Biochemist: The target is a CarD-like/TRCF RNAP-interacting domain-containing protein from Pseudoflavonifractor: MFAVGDLIVYSETGVCRVEQVGAPPFDPKAKREYYTLSPLNSRETIYVPVDTQVFMRPILSRAAAEELISRLPEIQRAHVEGRDYRALAQQYREILETHRCEDLVQLIKLVYAKNQHKSRSGKKPSKVDQDYQRRSESLLHGELAAALEIPVESVPDYIHQRLQLKLEAEKNAG

The starting binder is a nanobody: QVQLVESGGGLVQAEGSLRLSCLVSGDIYGPYIMGWYRQAPGKQREFVARINYKGSTDYADSVRGRFTISKDNSKKTLYLQMGSLQPEDTAVYYCRLYSFDDYWGQGTQVTVSS

Computed backbone of the complex, before any changes:
Amino acid sequence: MFAVGDLIVYSETGVCRVEQVGAPPFDPKAKREYYTLSPLNSRETIYVPVDTQVFMRPILSRAAAEELISRLPEIQRAHVEGRDYRALAQQYREILETHRCEDLVQLIKLVYAKNQHKSRSGKKPSKVDQDYQRRSESLLHGELAAALEIPVESVPDYIHQRLQLKLEAEKNAG
Amino acid sequence: QVQLVESGGGLVQAEGSLRLSCLVSGDIYGPYIMGWYRQAPGKQREFVARINYKGSTDYADSVRGRFTISKDNSKKTLYLQMGSLQPEDTAVYYCRLYSFDDYWGQGTQVTVSS
Repeated sequence: MFAVGDLIVYSETGVCRVEQVGAPPFDPKAKREYYTLSPLNSRETIYVPVDTQVFMRPILSRAAAEELISRLPEIQRAHVEGRDYRALAQQYREILETHRCEDLVQLIKLVYAKNQHKSRSGKKPSKVDQDYQRRSESLLHGELAAALEIPVESVPDYIHQRLQLKLEAEKNAG
Repeated sequence: QVQLVESGGGLVQAEGSLRLSCLVSGDIYGPYIMGWYRQAPGKQREFVARINYKGSTDYADSVRGRFTISKDNSKKTLYLQMGSLQPEDTAVYYCRLYSFDDYWGQGTQVTVSS
């Protein structure tokens, strides 16, 4: 059960704030309780029963977000098979539907690797790869921004600073 | 994936200069830090210089003032301009790209004769 003020991941929408728990405005006499959710990435309002089957979880703690960032270079990219648009989209969707940040990083790294390979020969990314890069980056950056309490546009610089600190902590190993 | 190809190494007299190049094959995604490291025979690999995607630079104390790191985004090339070279600078020099992944080049030999 989430409380008013909680930040949660809601399905494929991403990070939402719980604004209210109670009867929704479209049915003020409802006996069933609803969450009123505000996505951080849009102005829409979402009403969902508290007993919904739709995926919901708390966002990462600050400590978990910092730990994930420190491991970014070591996280392995996702593995997918085939080149068919529908088969790739299904596999990418399945990765997104785990709702785990590490899996989002794995997908992002896969798409980066595919795009880097294509750019070596002057080719452009496929539409499906572009779409899922955008979706997975939006979800990851949004949750990191919320957990770290920084603007979403600051997430790339934050990641860079944390990785630079990791490099500075290295001895003569590298 | 990304490939790093170093060039520009060779044999040079003390007090001489060399310019190392590192060609990056492919586009770089996400925030990154590029750098040069070196390893002399029998020693651990050590940091030489780094530059981030915004152009901010940092140097090991042993090379500060003598070496200059730079990048040319249009050519996807990282440079290390090495001046006032000494025999102690003799090493294999490696290019590194550190981002969501950690990539190393194969290295290029720099030998400074006395």

Where does it sit?

Structural biologist: Against target helices that present hydrophobic Leu72, Ile108, Leu163 and Leu167, along with Lys109, Asp157, His160 and Glu170. Numbering is sequential along each chain, with no antibody scheme. Every structure and effect here is computed rather than measured.

Biochemist: Binder Gly26, in CDR1, grazes target Gln116, Ser119 and Arg120. Tighter or looser binding after G26H?

Structural biologist: Neither, really, in the prediction, so the starting design stays. The histidine rests against target Gln116, apparently adding little.

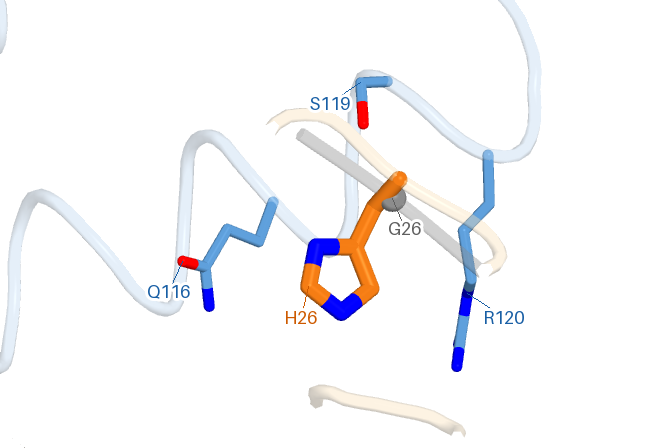
G26H near target Gln116, Ser119 and Arg120, with the old side chain gray, the new one orange and target residues blue. The close-ups each come from a single predicted structure, whose polar contacts are dashed; the description keeps to bonds found in a majority of the models.

Biochemist: Which direction does affinity move with G26Q, at that same glycine?

Structural biologist: Sharply downward, as modelled, and no reliable pose emerges. Since histidine is tolerated, a simple need for glycine cannot explain it.

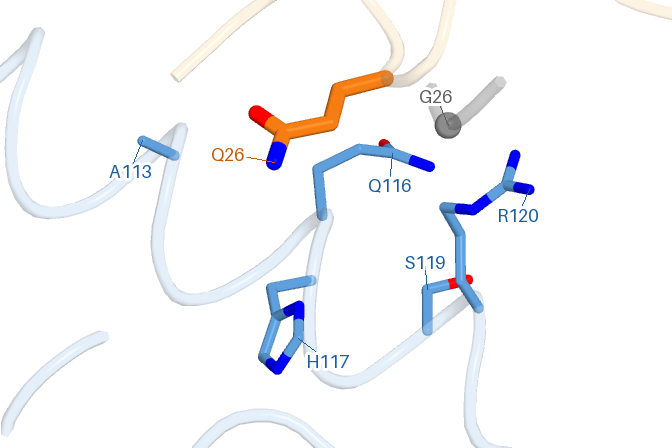
G26Q with target Gln116, His117, Ser119 and Arg120.

Biochemist: Binder Pro31 lies against target Pro156 and His160, and binder Ile33 against His160, Gln164 and Leu167. Does P31T+I33D improve affinity?

Structural biologist: No, predicted affinity drops steeply, leaving the pose uncertain. Burying aspartate beside target Leu167 could be costly, but the two swaps' effects cannot be separated.

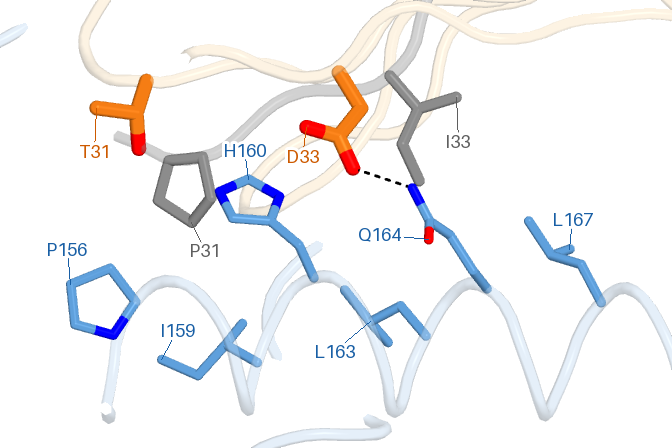
P31T+I33D with target Pro156, His160, Gln164 and Leu167.

Biochemist: Binder Tyr53 hydrogen-bonds to target Asp157 and touches His160, while binder Asp101 forms a salt bridge with target Lys109. Should Y53W+D101N be avoided?

Structural biologist: Not necessarily; it is predicted to be neutral, though it isn't kept. Tryptophan still meets target His160, and asparagine only brushes Lys109. Either the lost bonds matter little, or gains elsewhere compensate, such as binder Asp58 pairing with target Lys171.

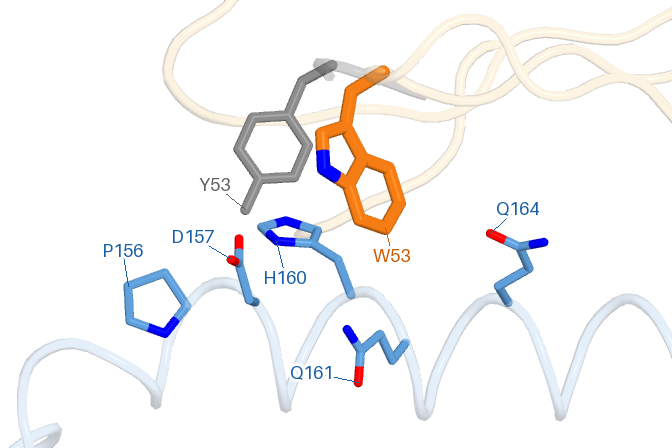
Y53W with target Asp157, His160 and Gln161.

Biochemist: Binder Tyr29 contacts target Tyr112, Asn115 and Gln116, and binder Arg96 pairs with target Glu170. What would you expect Y29V+R96H to do to binding?

Structural biologist: Probably weaken it greatly. The mutant has no dependable pose. Losing the aromatic ring, the salt bridge or both could be responsible.

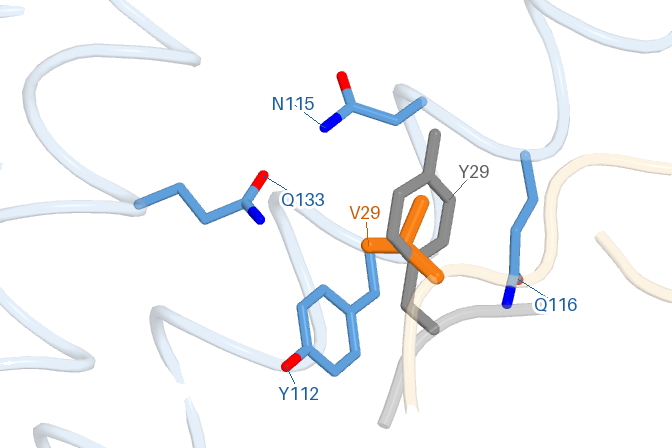
Y29V laid onto the earlier design's pose, with target Tyr112, Asn115 and Gln116.

Biochemist: Binder Pro31 meets target Pro156 and His160, and Tyr98 in CDR3 meets target Pro73, Leu163 and Leu167. Where does P31R+Y98L land relative to the starting design?

Structural biologist: Far above it in predicted binding, becoming the best design so far. Arginine keeps proline's partners and adds a salt bridge to target Asp157, while leucine retains Pro73 and Leu167. Binder Tyr29 also reaches target Ile108 and hydrogen-bonds to Glu137. The charge pair plausibly helps, but neither swap can take sole credit.

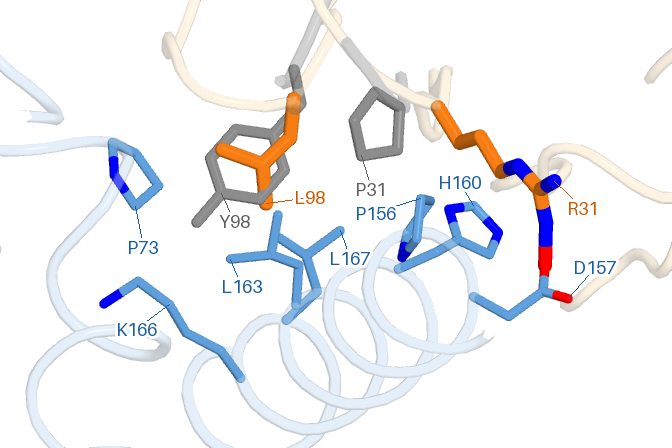
P31R+Y98L with target Pro73, Pro156, Asp157, His160 and Leu167.

Biochemist: In that design, binder Asp101 still pairs with target Lys109. Tighter or looser after D101Y?

Structural biologist: Looser, by prediction, so aspartate stays. Tyrosine lies against target Lys109 and Tyr112 and hydrogen-bonds to the lysine's backbone. That may not repay the lost salt bridge, although the earlier asparagine mutant suggests the charge is not essential.

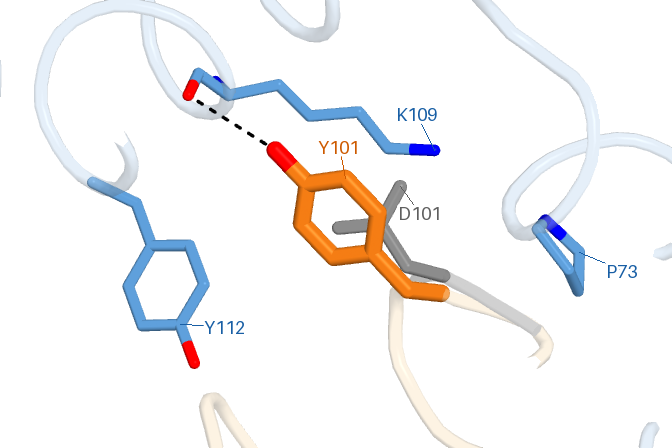
D101Y with target Pro73, Lys109 and Tyr112.

Biochemist: Binder Tyr29 now engages target Ile108, Tyr112 and Glu137. Binder Leu98 touches target Pro73 and Leu167, and its neighbour Ser99 skims Pro73 and Leu163. Which way does affinity move with Y29Q+L98F+S99Q?

Structural biologist: Downward, as computed. Binder Gln29 keeps target Tyr112 and hydrogen-bonds to Asn115, but loses Ile108 and Glu137. The phenylalanine adds target Leu163, and binder Gln99 remains peripheral. Losing tyrosine's reach is a plausible cause, though it isn't isolated.

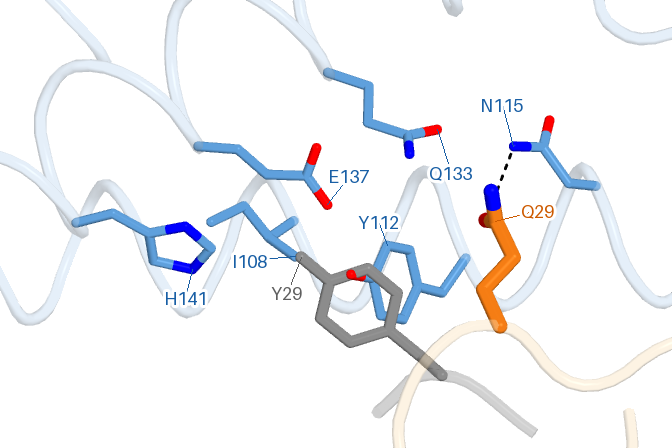
Y29Q with target Ile108, Tyr112, Asn115 and Glu137.

Biochemist: Does R96M, replacing only the binder arginine paired with target Glu170, improve affinity?

Structural biologist: No, modelled affinity falls heavily, with no convincing pose. Methionine is long but uncharged, so the salt bridge probably matters. That also fits the earlier mutant with histidine here.

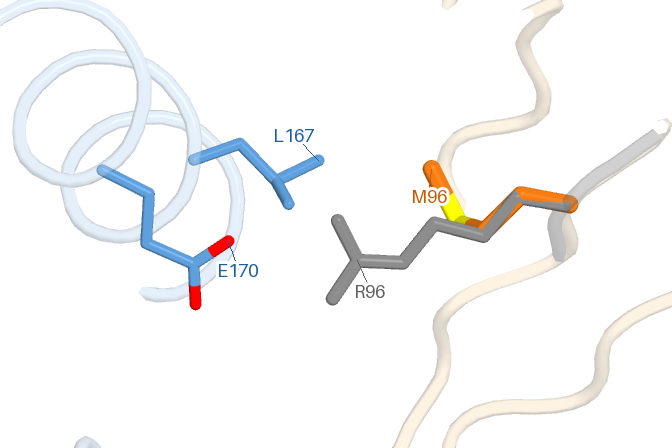
R96M laid onto the earlier design's pose, with target Leu167 and Glu170.

Biochemist: Binder Lys54, in CDR2, now hardly reaches target Asp157. Should K54W be avoided?

Structural biologist: No, it boosts predicted binding and is carried forward. Tryptophan spreads across target Asp157, His160 and Gln161. Its broad ring probably covers helix surface that the flexible lysine leaves exposed.

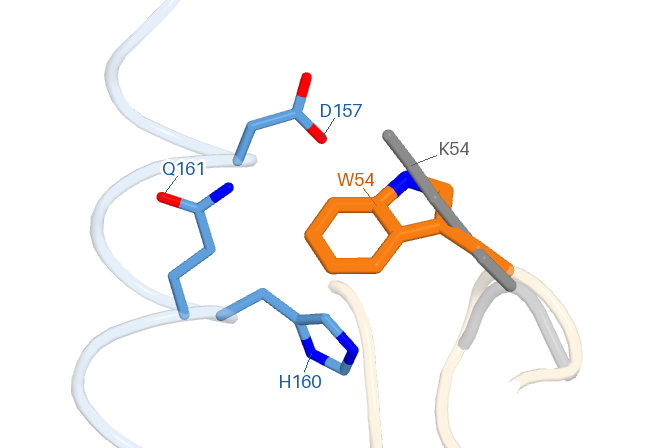
K54W with target Asp157, His160 and Gln161.

Biochemist: R31Y+W54K+D101L replaces that tryptophan, along with the binder's salt-bridge partners for target Asp157 and Lys109. What would you expect for binding?

Structural biologist: Probably a large loss, and the binder cannot be placed with confidence. Undoing a favorable swap while removing both charge pairs may be too much, but each swap's share is unknown.

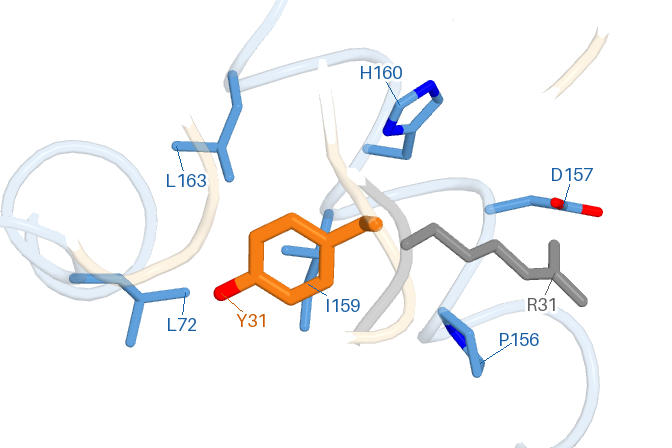
R31Y laid onto the earlier design's pose, with target Pro156, Asp157 and His160.

Biochemist: Binder Tyr32 grazes target His160. Binder Phe100 contacts target Leu72 and Ile159 and makes a backbone hydrogen bond to Lys109, the partner of binder Asp101. Where does Y32F+F100W+D101F land against the best design so far?

Structural biologist: Above it, in the prediction, and all three swaps are kept. Binder Trp100 retains the backbone bond and nestles among target Leu72, Val105, Ile108, Lys109 and Leu140. Binder Phe101 leans on target Lys109 and Tyr112, while binder Phe32 stays marginal. Better filling of the hydrophobic pocket is my guess, since tyrosine alone at 101 is unfavorable, but the swaps come together.

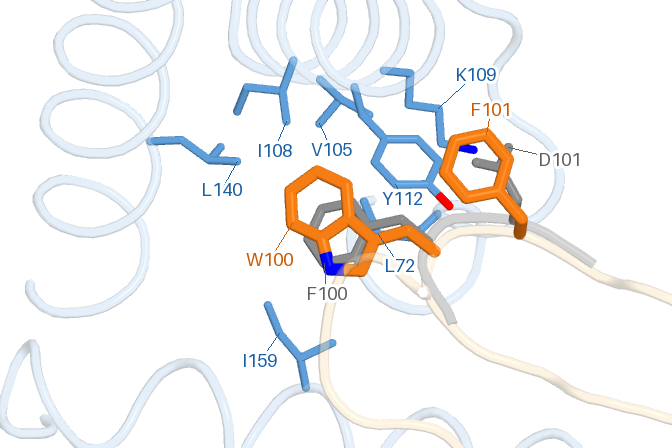
F100W+D101F with target Leu72, Val105, Ile108, Lys109, Tyr112 and Leu140.

Biochemist: With binder Trp100 in that pocket and Trp54 across target Asp157, His160 and Gln161, is binding tighter or looser after W54H+W100M?

Structural biologist: Looser, as modelled. Histidine hydrogen-bonds to target Asp157 but gives up the broad packing, and methionine misses target Ile108 and Leu140. Reduced coverage at either site could explain it.

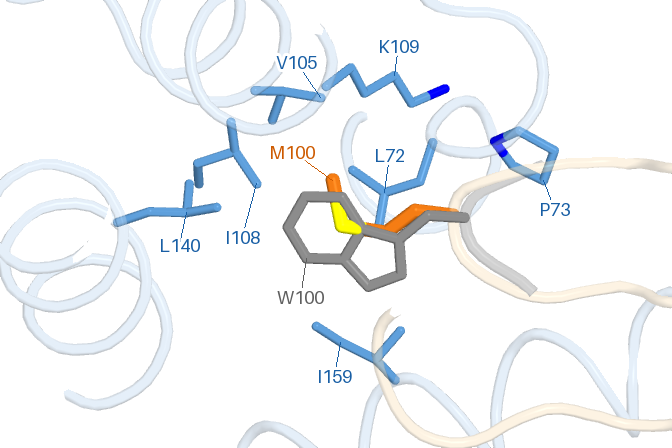
W100M with target Leu72, Val105, Ile108 and Leu140.

Biochemist: Binder Asn52 touches target His160 and hydrogen-bonds to Gln164. Which direction does affinity move with N52K?

Structural biologist: Downward, by prediction. Lysine touches target Gln164 without that bond, and binder Trp54 loses its packing. The compact asparagine may help seat the loop.

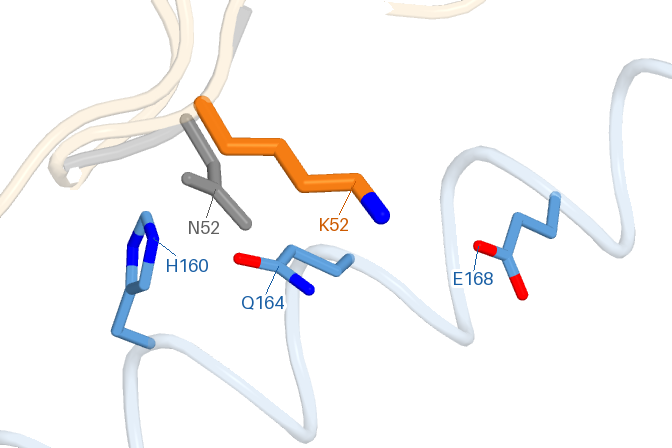
N52K with target His160, Gln164 and Glu168.

Biochemist: Binder Asp27 makes backbone hydrogen bonds to target Tyr112 and Gln116, and binder Arg50 rests on target Leu167. Does D27H+R50D improve affinity?

Structural biologist: No, computed affinity drops sharply, and the pose shifts. The histidine finds no stable partner, while the new aspartate bonds to target Gln116 and Arg120. Binder Arg96 loses target Glu170, so the new bonds seem to come at the established interface's expense.

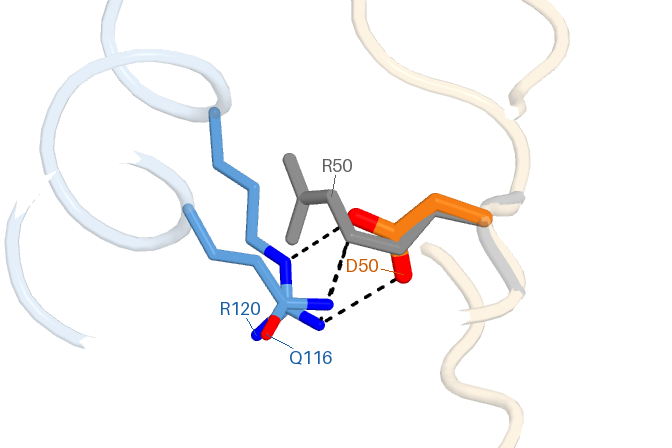
R50D with target Gln116 and Arg120, the old binder laid onto the new pose.

Biochemist: Which design is best overall?

Structural biologist: The one carrying P31R+Y32F+K54W+Y98L+F100W+D101F, with a confidently modelled interface and far better predicted binding than the start: QVQLVESGGGLVQAEGSLRLSCLVSGDIYGRFIMGWYRQAPGKQREFVARINYWGSTDYADSVRGRFTISKDNSKKTLYLQMGSLQPEDTAVYYCRLLSWFDYWGQGTQVTVSS

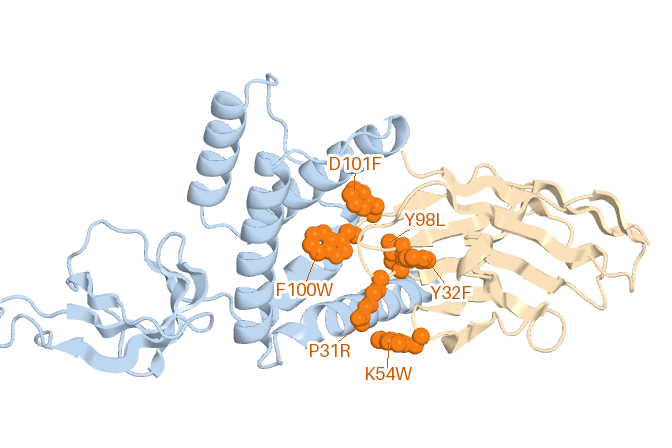
The final complex, with the target pale blue, the binder pale orange and side chains that differ from the start as orange spheres.

Biochemist: So what does this target want from a binder?

Structural biologist: The predictions favor large aromatics at binder positions 54 and 100, covering the helix around target His160 and filling the pocket by Leu72. They favor arginines at 31 and 96, facing target Asp157 and Glu170, and a compact hydrogen-bonding residue at 52. Binder Tyr29 combines packing with a hydrogen bond, while hydrophobic Ile33 and Leu98 meet target Leu167. The evidence is cleanest at 52, 54 and 96, where single swaps isolate the effects.

They argue against glutamine at binder position 26 and, less directly, acids at 33 or 50. An aromatic at 101 accompanies a gain only alongside other swaps. Avoid lysine at 52, and keep the positive charge at 96.